# Mutational analysis of a nanobody designed against a DUF6756 family protein

The target is a DUF6756 family protein from Pseudomonadota.

Target sequence: MEDLDGDDFKAELSIALNNCGLSDQQPGNRAELLEKIKSTFFDGNLRAWWTNFKVKPTILRYEDDSGYLHLAELAPSSARNVWFVVDEGSEEKFIFDAPIEAISEIIKECRFFEYYVVPKDFSWVLAENDHGDLLFVTGKTGAVPR

Starting nanobody (VHH) sequence, numbered sequentially along the chain: QLQLVETGGGLVKPGGSLRLSCVVSGFTIGNNVMAWVRQAPGKELEWVSSIIPVFEKTYYEDSVKGRFTISTDNAKNTLYLQMSSLKPEDTAVYYCARSEYVTSPTGVDHWGQGTQVTVSS

Predicted starting complex, target first:
């Protein structure tokens, strides 16, 4: 009854976060952060942000859709903790403060979801779509600290 | 339009070195996955090395690891492959490529005319 829907995913995600020693609480400025990320890198109001980047992304593919295992390898060495945005296909996105190296472990413990990884200075975004592509953009159309 | 022009191939003795260059026009290499792939006579294309310049990450097929170095000069829009300790097994036509795949030839969407490398005593 109650554990067949989006509540099942939220419970799954919470368990995965906790297993990595992370809080399953979203930041108090969640709406502001999500809007900042969206407006920095994407156009339009579509739920699947990755379908409409402002700037053409670099597309990365790994064999067997294993790109999610390479996030910490790909991130610049200065990107220790990041904003981890989770989009499981509902109308609401979740956002967490996470170490980049924990994200692959969180993903392993969950059903599939699309996600975005953004450093705290908003200088780039790395996303995975439902085809297993990693999509990357650096820079922006606005003023982003460098 | 899009052009990738390889140079630097030639005949070299085993243990020798060559540096391949690829001048790219029509797109910016710094924003793409760039690769070297090769084809030996009668064989299928083999992925050799890739670089993701925006992340400063490089990847190598096991048999060339430690002997080959991929690099870019983004200001010149040029991709390089420094090859050392060359073996007869490295004999092939080498292609500069743009790829969606980090470690596989299956995602190459553009490549050049190739440059011949022959390693022979």
């Amino acid at each position: 009854m109650e554990d067949l829907d989006g509540d099942d995913f939220k419970a799954e995600l919470s368990i995965a976060l906790n297993n990595c020693g992370l809080s399953d609480q979203q930041p108090g400025n969640r709406a502001e952060l999500l809007e900042k990320i969206k407006s920095t890198f994407f156009d339009g109001n579509l739920r699947a942000w990755w379908t409409n980047f402002k700037v053409k992304p670099t597309i990365l593919r790994y064999e067997d859709d294993s790109g999610y295992l390479h996030l910490a390898e790909l991130a610049p060495s200065s990107a220790r903790n990041v904003w981890f945005v989770v989009d499981e296909g509902s109308e609401e996105k979740f956002i967490f403060d996470a170490p980049i190296e924990a994200i692959s472990e969180i993903i392993k413990e969950c059903r599939f979801f699309e996600y975005y990884v953004v450093p705290k200075d908003f200088s780039w975004v790395l996303a995975e779509n439902d085809h297993g592509d990693l999509l990357f953009v650096t820079g922006k159309t606005g003023a982003v600290p460098r | 339009q899009l052009q990738l022009v390889e140079t630097g191939g030639g005949l070299v003795k085993p243990g020798g070195s060559l540096r391949l260059s690829c001048v790219v026009s029509g797109f910016t290499i710094g924003n793409n996955v760039m690769a070297w792939v090769r084809q030996a006579p009668g064989k299928e294309l083999e992925w050799v090395s890739s670089i993701i310049p925006v992340f400063e990450k490089t990847y190598y097929e096991d048999s060339v690891k430690g002997r080959f170095t991929i690099s870019t000069d983004n200001a010149k829009n040029t991709l390089y492959l420094q090859m050392s300790s060359l073996k007869p097994e490295d004999t092939a036509v080498y292609y500069c490529a743009r790829s969606e795949y980090v470690t596989s030839p299956t995602g190459v969407d553009h490549w050049g005319q190739g440059t011949q490398v022959t390693v022979s005593s």

All structures and binding outcomes are computed predictions, and none has been tested experimentally.

## 1. N31S

Computationally, the binder carrying N31S binds comparably to the starting sequence, which is the initial working design. This CDR1 position hydrogen-bonds to target T58 through its backbone with either residue, which probably explains why the exchange is tolerated. The mutation is not carried forward.

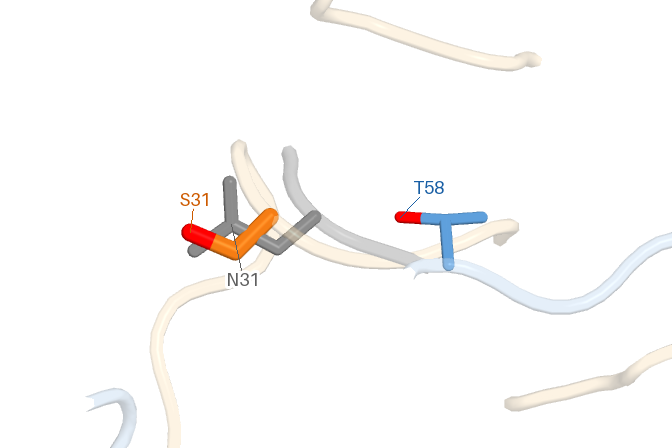
N31S is shown beside target T58, with the old side chain in gray, the new one in orange and the target in blue. Throughout, dashed lines are the polar contacts of just the one model drawn; the description keeps to bonds found in a majority of the models.

## 2. F55I, V102F and S104D

Introducing F55I, V102F and S104D gives looser predicted binding. In the working design, F55 in CDR2 rests against target L74, L126 and F136, while in CDR3 V102 contacts target Y62 and S104 hydrogen-bonds to target E63. The variant cannot be placed reliably on the target. Loss of the aromatic ring or a new carboxylate near target E63 could contribute, but the effects are not separable. None of the mutations is kept.

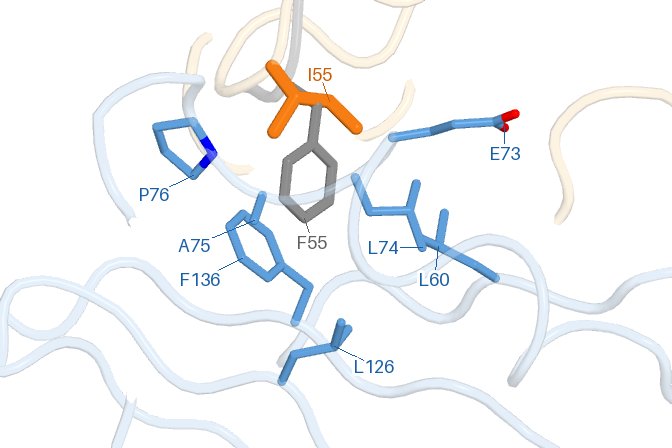
F55I is shown with nearby target residues, including L74, L126 and F136.

## 3. F55Y, Y59P and S99T

The variant with F55Y, Y59P and S99T is predicted to bind the target worse and is set aside. Its binding mode is uncertain. F55Y adds a hydroxyl at a hydrophobic contact, and Y59P removes a side chain that both packs against and hydrogen-bonds to target E73, while also constraining the backbone. Binder S99 has no stable contact to lose. No single mutation can be held responsible.

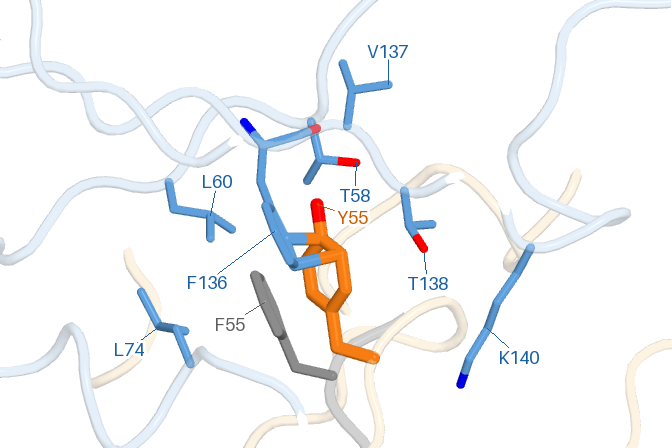
F55Y is shown with target residues including L60, L74, F136 and T138.

## 4. K57M, E100A and S104D

With K57M, E100A and S104D in place, modelled binding is weaker than for the working design, which is retained. Originally, binder K57 hydrogen-bonds to the backbone of target E73 and lies against target L74, binder E100 pairs its backbone with that of target R61, and binder S104 bonds to target E63. No dependable complex emerges for the variant. Methionine cannot replace lysine as a hydrogen-bond donor, and aspartate may repel target E63, although neither effect is isolated here.

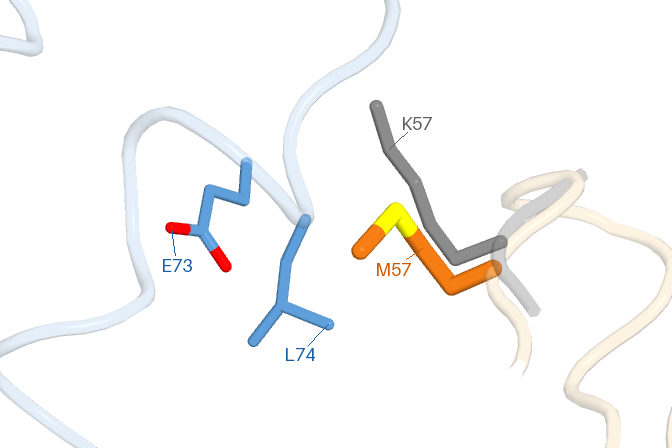
K57M is shown beside target E73 and L74.

## 5. V102Q

Versus the working design, V102Q is predicted to bind worse. Valine packs against target Y62, whereas the glutamine variant has no well-defined bound arrangement. A flexible, polar amide is plausibly a poor substitute for a compact nonpolar group at this site. Binder V102 is retained.

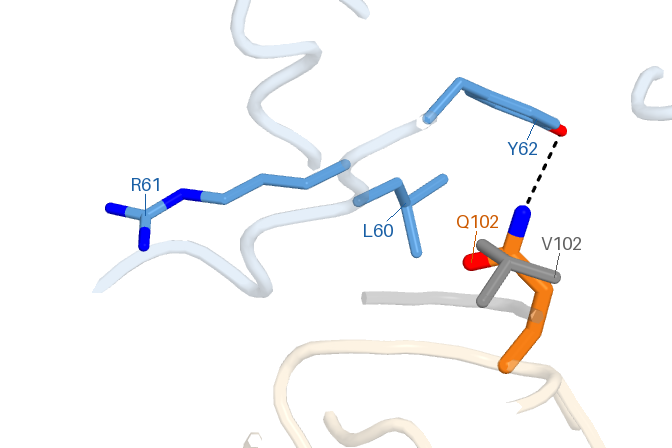
V102Q is shown with target L60, R61 and Y62.

## 6. E100F

Computationally, the binder carrying E100F compares favorably with the working design and replaces it. The main-chain hydrogen bond with target R61 persists, and phenylalanine now also packs against that residue. An aromatic face can lie along an arginine side chain, which may account for the gain. Elsewhere, binder V54 exchanges its contact with target T138 for one with target T58.

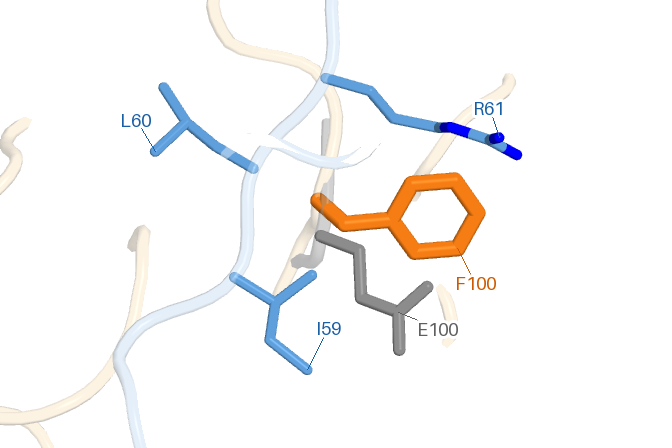
E100F is shown with target I59, L60 and R61.

## 7. S99T

Introducing S99T gives much tighter predicted binding, and the mutation joins E100F in the working design. Neither serine nor threonine touches the target consistently, so direct contacts do not explain the result. Three CDR2 residues do gain packing: I52 with target F136, V54 with target T138, and F55 with target A75. The β-branched threonine may act indirectly by settling the binding loops. Any such benefit in trial 3 is masked by the accompanying mutations.

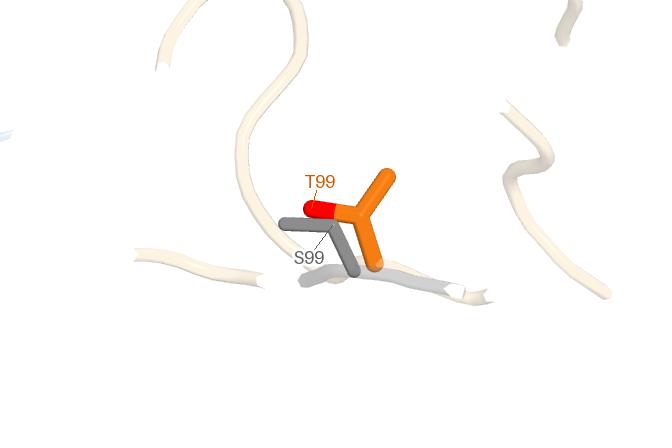
S99T is shown with no target residue close enough to be drawn.

## 8. Y59R

The Y59R variant is expected to bind the target worse and is not adopted. A salt bridge to target E73 replaces the hydrogen bond and packing that tyrosine provides there, and binder V33 gains contact with target L60. Charge pairing apparently does not compensate for a ring that both covers the glutamate and presents a hydroxyl to it.

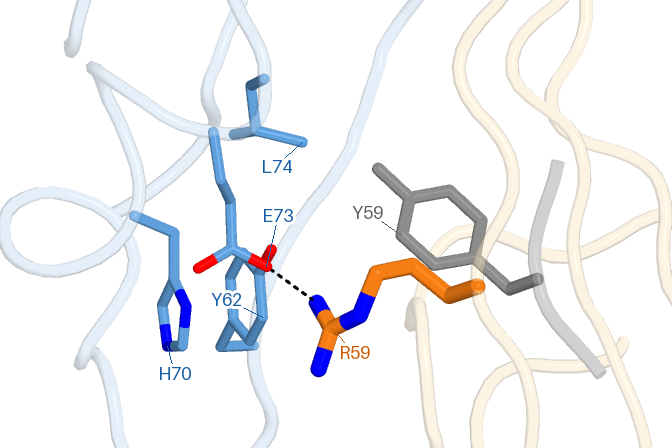
Y59R is shown with target Y62, H70, E73 and L74.

## 9. F100L

With F100L in place, computed binding is weaker than for the working design. Leucine preserves the main-chain hydrogen bond with target R61 but packs against target I59 instead of R61. This suggests that the flat aromatic ring offers something beyond hydrophobicity alone. Binder F100 stays.

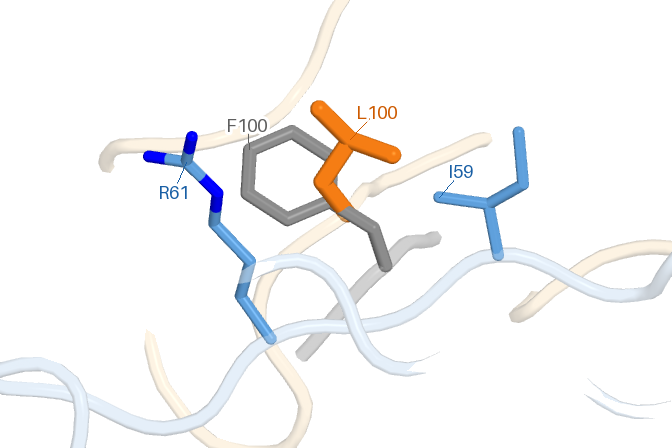
F100L is shown beside target I59 and R61.

## 10. N32L, V33F and F55Y

Versus the working design, the combination of N32L, V33F and F55Y is predicted to bind far worse and is discarded. Binder N32 and V33 only graze target T58, with V33 also near target I59 and L60. Binder F55, by contrast, sits among target L74, A75, P76, W124 and F136. The variant yields no reliable complex. Added bulk in CDR1 or a hydroxyl in this nonpolar patch could be responsible, but, as in trial 3, F55Y is not tested alone.

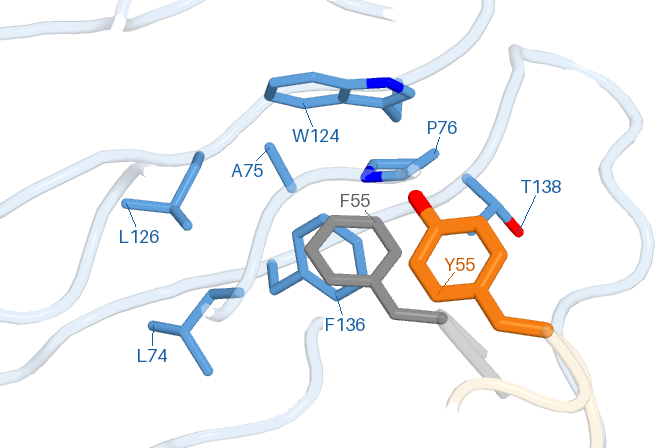
F55Y is shown with target residues including L74, A75, P76, W124 and F136.

## 11. V33L, K57R and F100L

Computationally, the binder carrying V33L, K57R and F100L compares very unfavorably with the working design, which is unchanged. Binder L33 remains peripheral, and R57 keeps the hydrogen bonds that lysine makes to the backbone of target E73 and A75. Binder L100 retains its main-chain bond and packs against target I59, L60 and R61. Elsewhere, binder I52 trades target F136 for target L60, binder F55 loses target A75, and binder V102 gains a main-chain bond with target R61. F100L is unfavorable alone, but these contacts do not readily explain so large a decline.

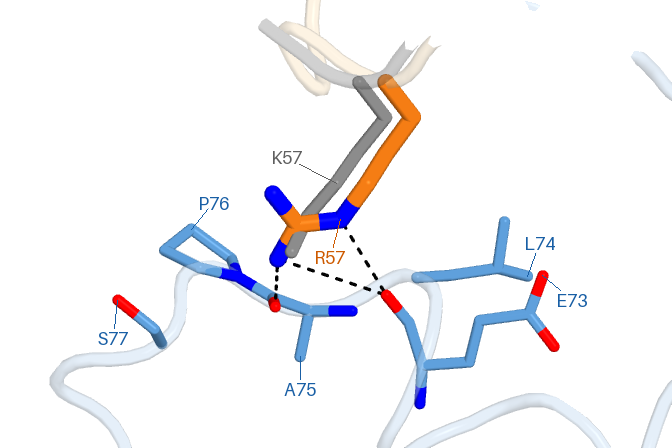
K57R is shown with target E73, L74, A75, P76 and S77.

## 12. F55N, Y59F and V102Y

Introducing F55N, Y59F and V102Y gives much looser predicted binding, and none is kept. Binder N55 hydrogen-bonds to the backbone of target L74 but retains only target F136 among the ring's packing partners. Binder F59, lacking the hydroxyl, loses the hydrogen bond to target E73 and scarcely reaches it. Binder Y102 extends valine's contact with target L60 to target Y62 and L74, and hydrogen-bonds to target Y62 and E73. The binder also shifts, and its I52 leaves target F136. The added CDR3 contacts seem not to offset the CDR2 losses.

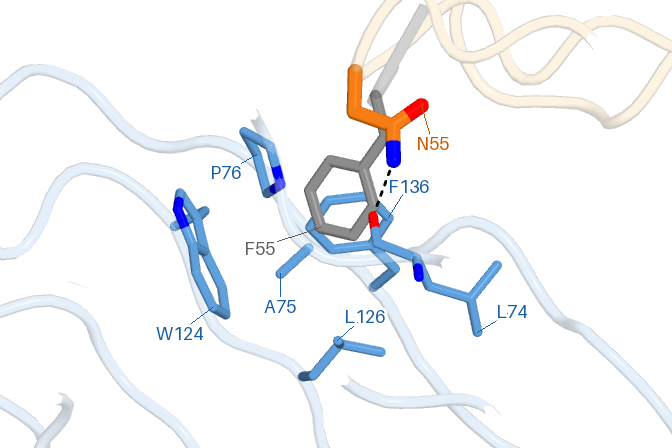
F55N is shown with target L74, A75, P76, W124, L126 and F136.

## 13. Y59S

The Y59S variant is predicted to bind the target worse, so tyrosine is retained. Serine makes no persistent contact, giving up both the hydrogen bond and the packing with target E73. Binder V33 gains contact with target L60, while binder Y101 loses target Y62. Together with trial 8, this suggests that a polar group is insufficient here without the reach and surface of the ring.

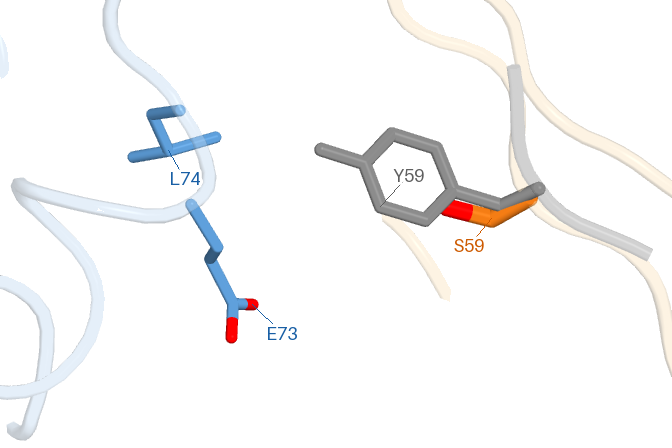
Y59S is shown beside target E73 and L74.

## 14. S104N

With S104N in place, modelled binding is about the same as for the working design. Serine at this stage only brushes target E63, whereas asparagine hydrogen-bonds to it. The new bond may simply replace similar bonds to water. The mutation is not carried forward.

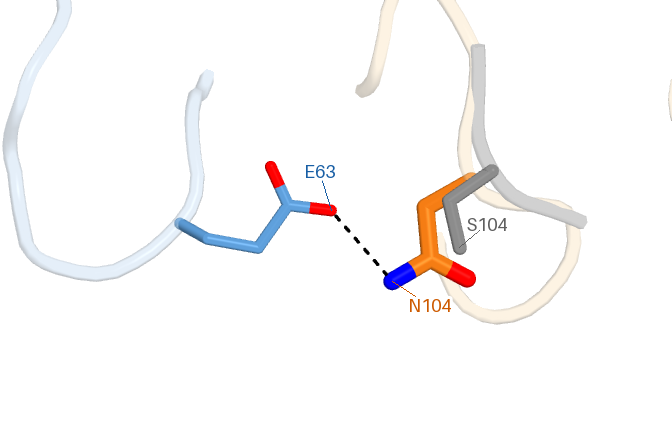
S104N is shown beside target E63.

## 15. N32H, V54T and Y101E

Versus the working design, the combination of N32H, V54T and Y101E is predicted to bind better, and all three are adopted. Binder H32, like asparagine, lightly touches target T58, and it also approaches target K56. Where binder V54 packs against target T58, F136 and T138, threonine hydrogen-bonds to target T58 and packs against target F136 and V137. Y101E gives up packing with target R61, Y62 and E63, leaving marginal contact with target L60 and R61. Threonine, similar in shape to valine but bearing a hydroxyl, plausibly suits this partly polar strand surface, although the gain cannot be assigned to one mutation.

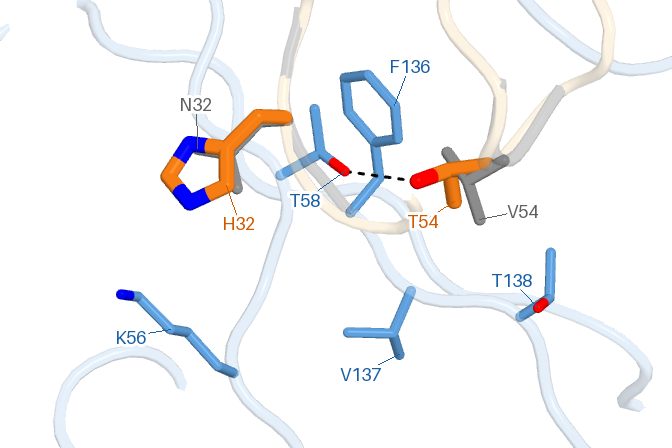
V54T and N32H are shown with target K56, T58, F136, V137 and T138.

## 16. K57I

Computationally, the binder carrying K57I binds far less favorably than the working design, and the mutation is rejected. Lysine hydrogen-bonds to the backbone of target E73 and A75, whereas the isoleucine variant cannot be positioned with confidence. The likely cause is that a short, branched hydrocarbon cannot donate hydrogen bonds to those carbonyls.

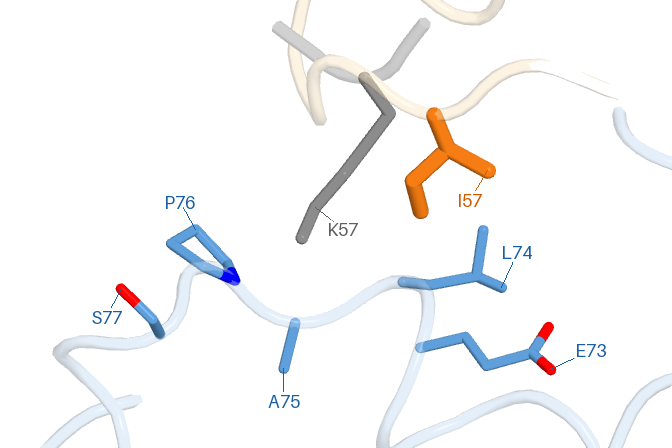
K57I is shown with target E73, L74, A75, P76 and S77.

## Final design and interface preferences

The best design is that of trial 15, which carries N32H, V54T, S99T, E100F and Y101E. It is predicted to bind far better than the starting nanobody, and its interface is modelled with confidence.

Final sequence: QLQLVETGGGLVKPGGSLRLSCVVSGFTIGNHVMAWVRQAPGKELEWVSSIIPTFEKTYYEDSVKGRFTISTDNAKNTLYLQMSSLKPEDTAVYYCARTFEVTSPTGVDHWGQGTQVTVSS

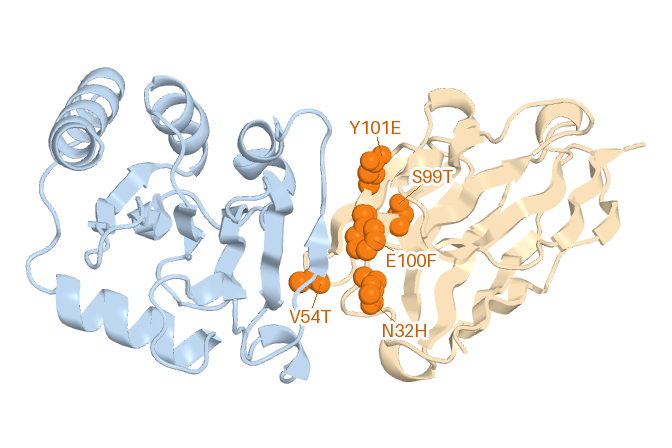
The final complex is shown with the target in pale blue, the binder in pale orange and the side chains that differ from the start as orange spheres.

The predictions favor an interface carried largely by CDR2. Binder F55 fills a mostly hydrophobic patch formed by target L74, A75, P76, W124, F136 and T138, with binder I52 and T54 also against target F136 and T54 bonded to target T58. Position 57 appears to need a long hydrogen-bond donor such as lysine for the backbone of target E73 and A75, and position 59 favors tyrosine, with both ring and hydroxyl engaging target E73.

In CDR3, the predictions favor threonine at 99, apparently as indirect support, an aromatic ring at 100 against target I59 and R61, and a compact nonpolar residue at 102 against target L60. Binder position 31, which bonds through its backbone, and position 104 each accept serine or asparagine.

Single mutations argue against isoleucine at binder position 57, arginine or serine at 59, glutamate or leucine at 100, and glutamine at 102. Replacing binder F55 is also disfavored, although that evidence comes only from combined mutations. A new salt bridge or hydrogen bond does not by itself improve predicted binding to this target.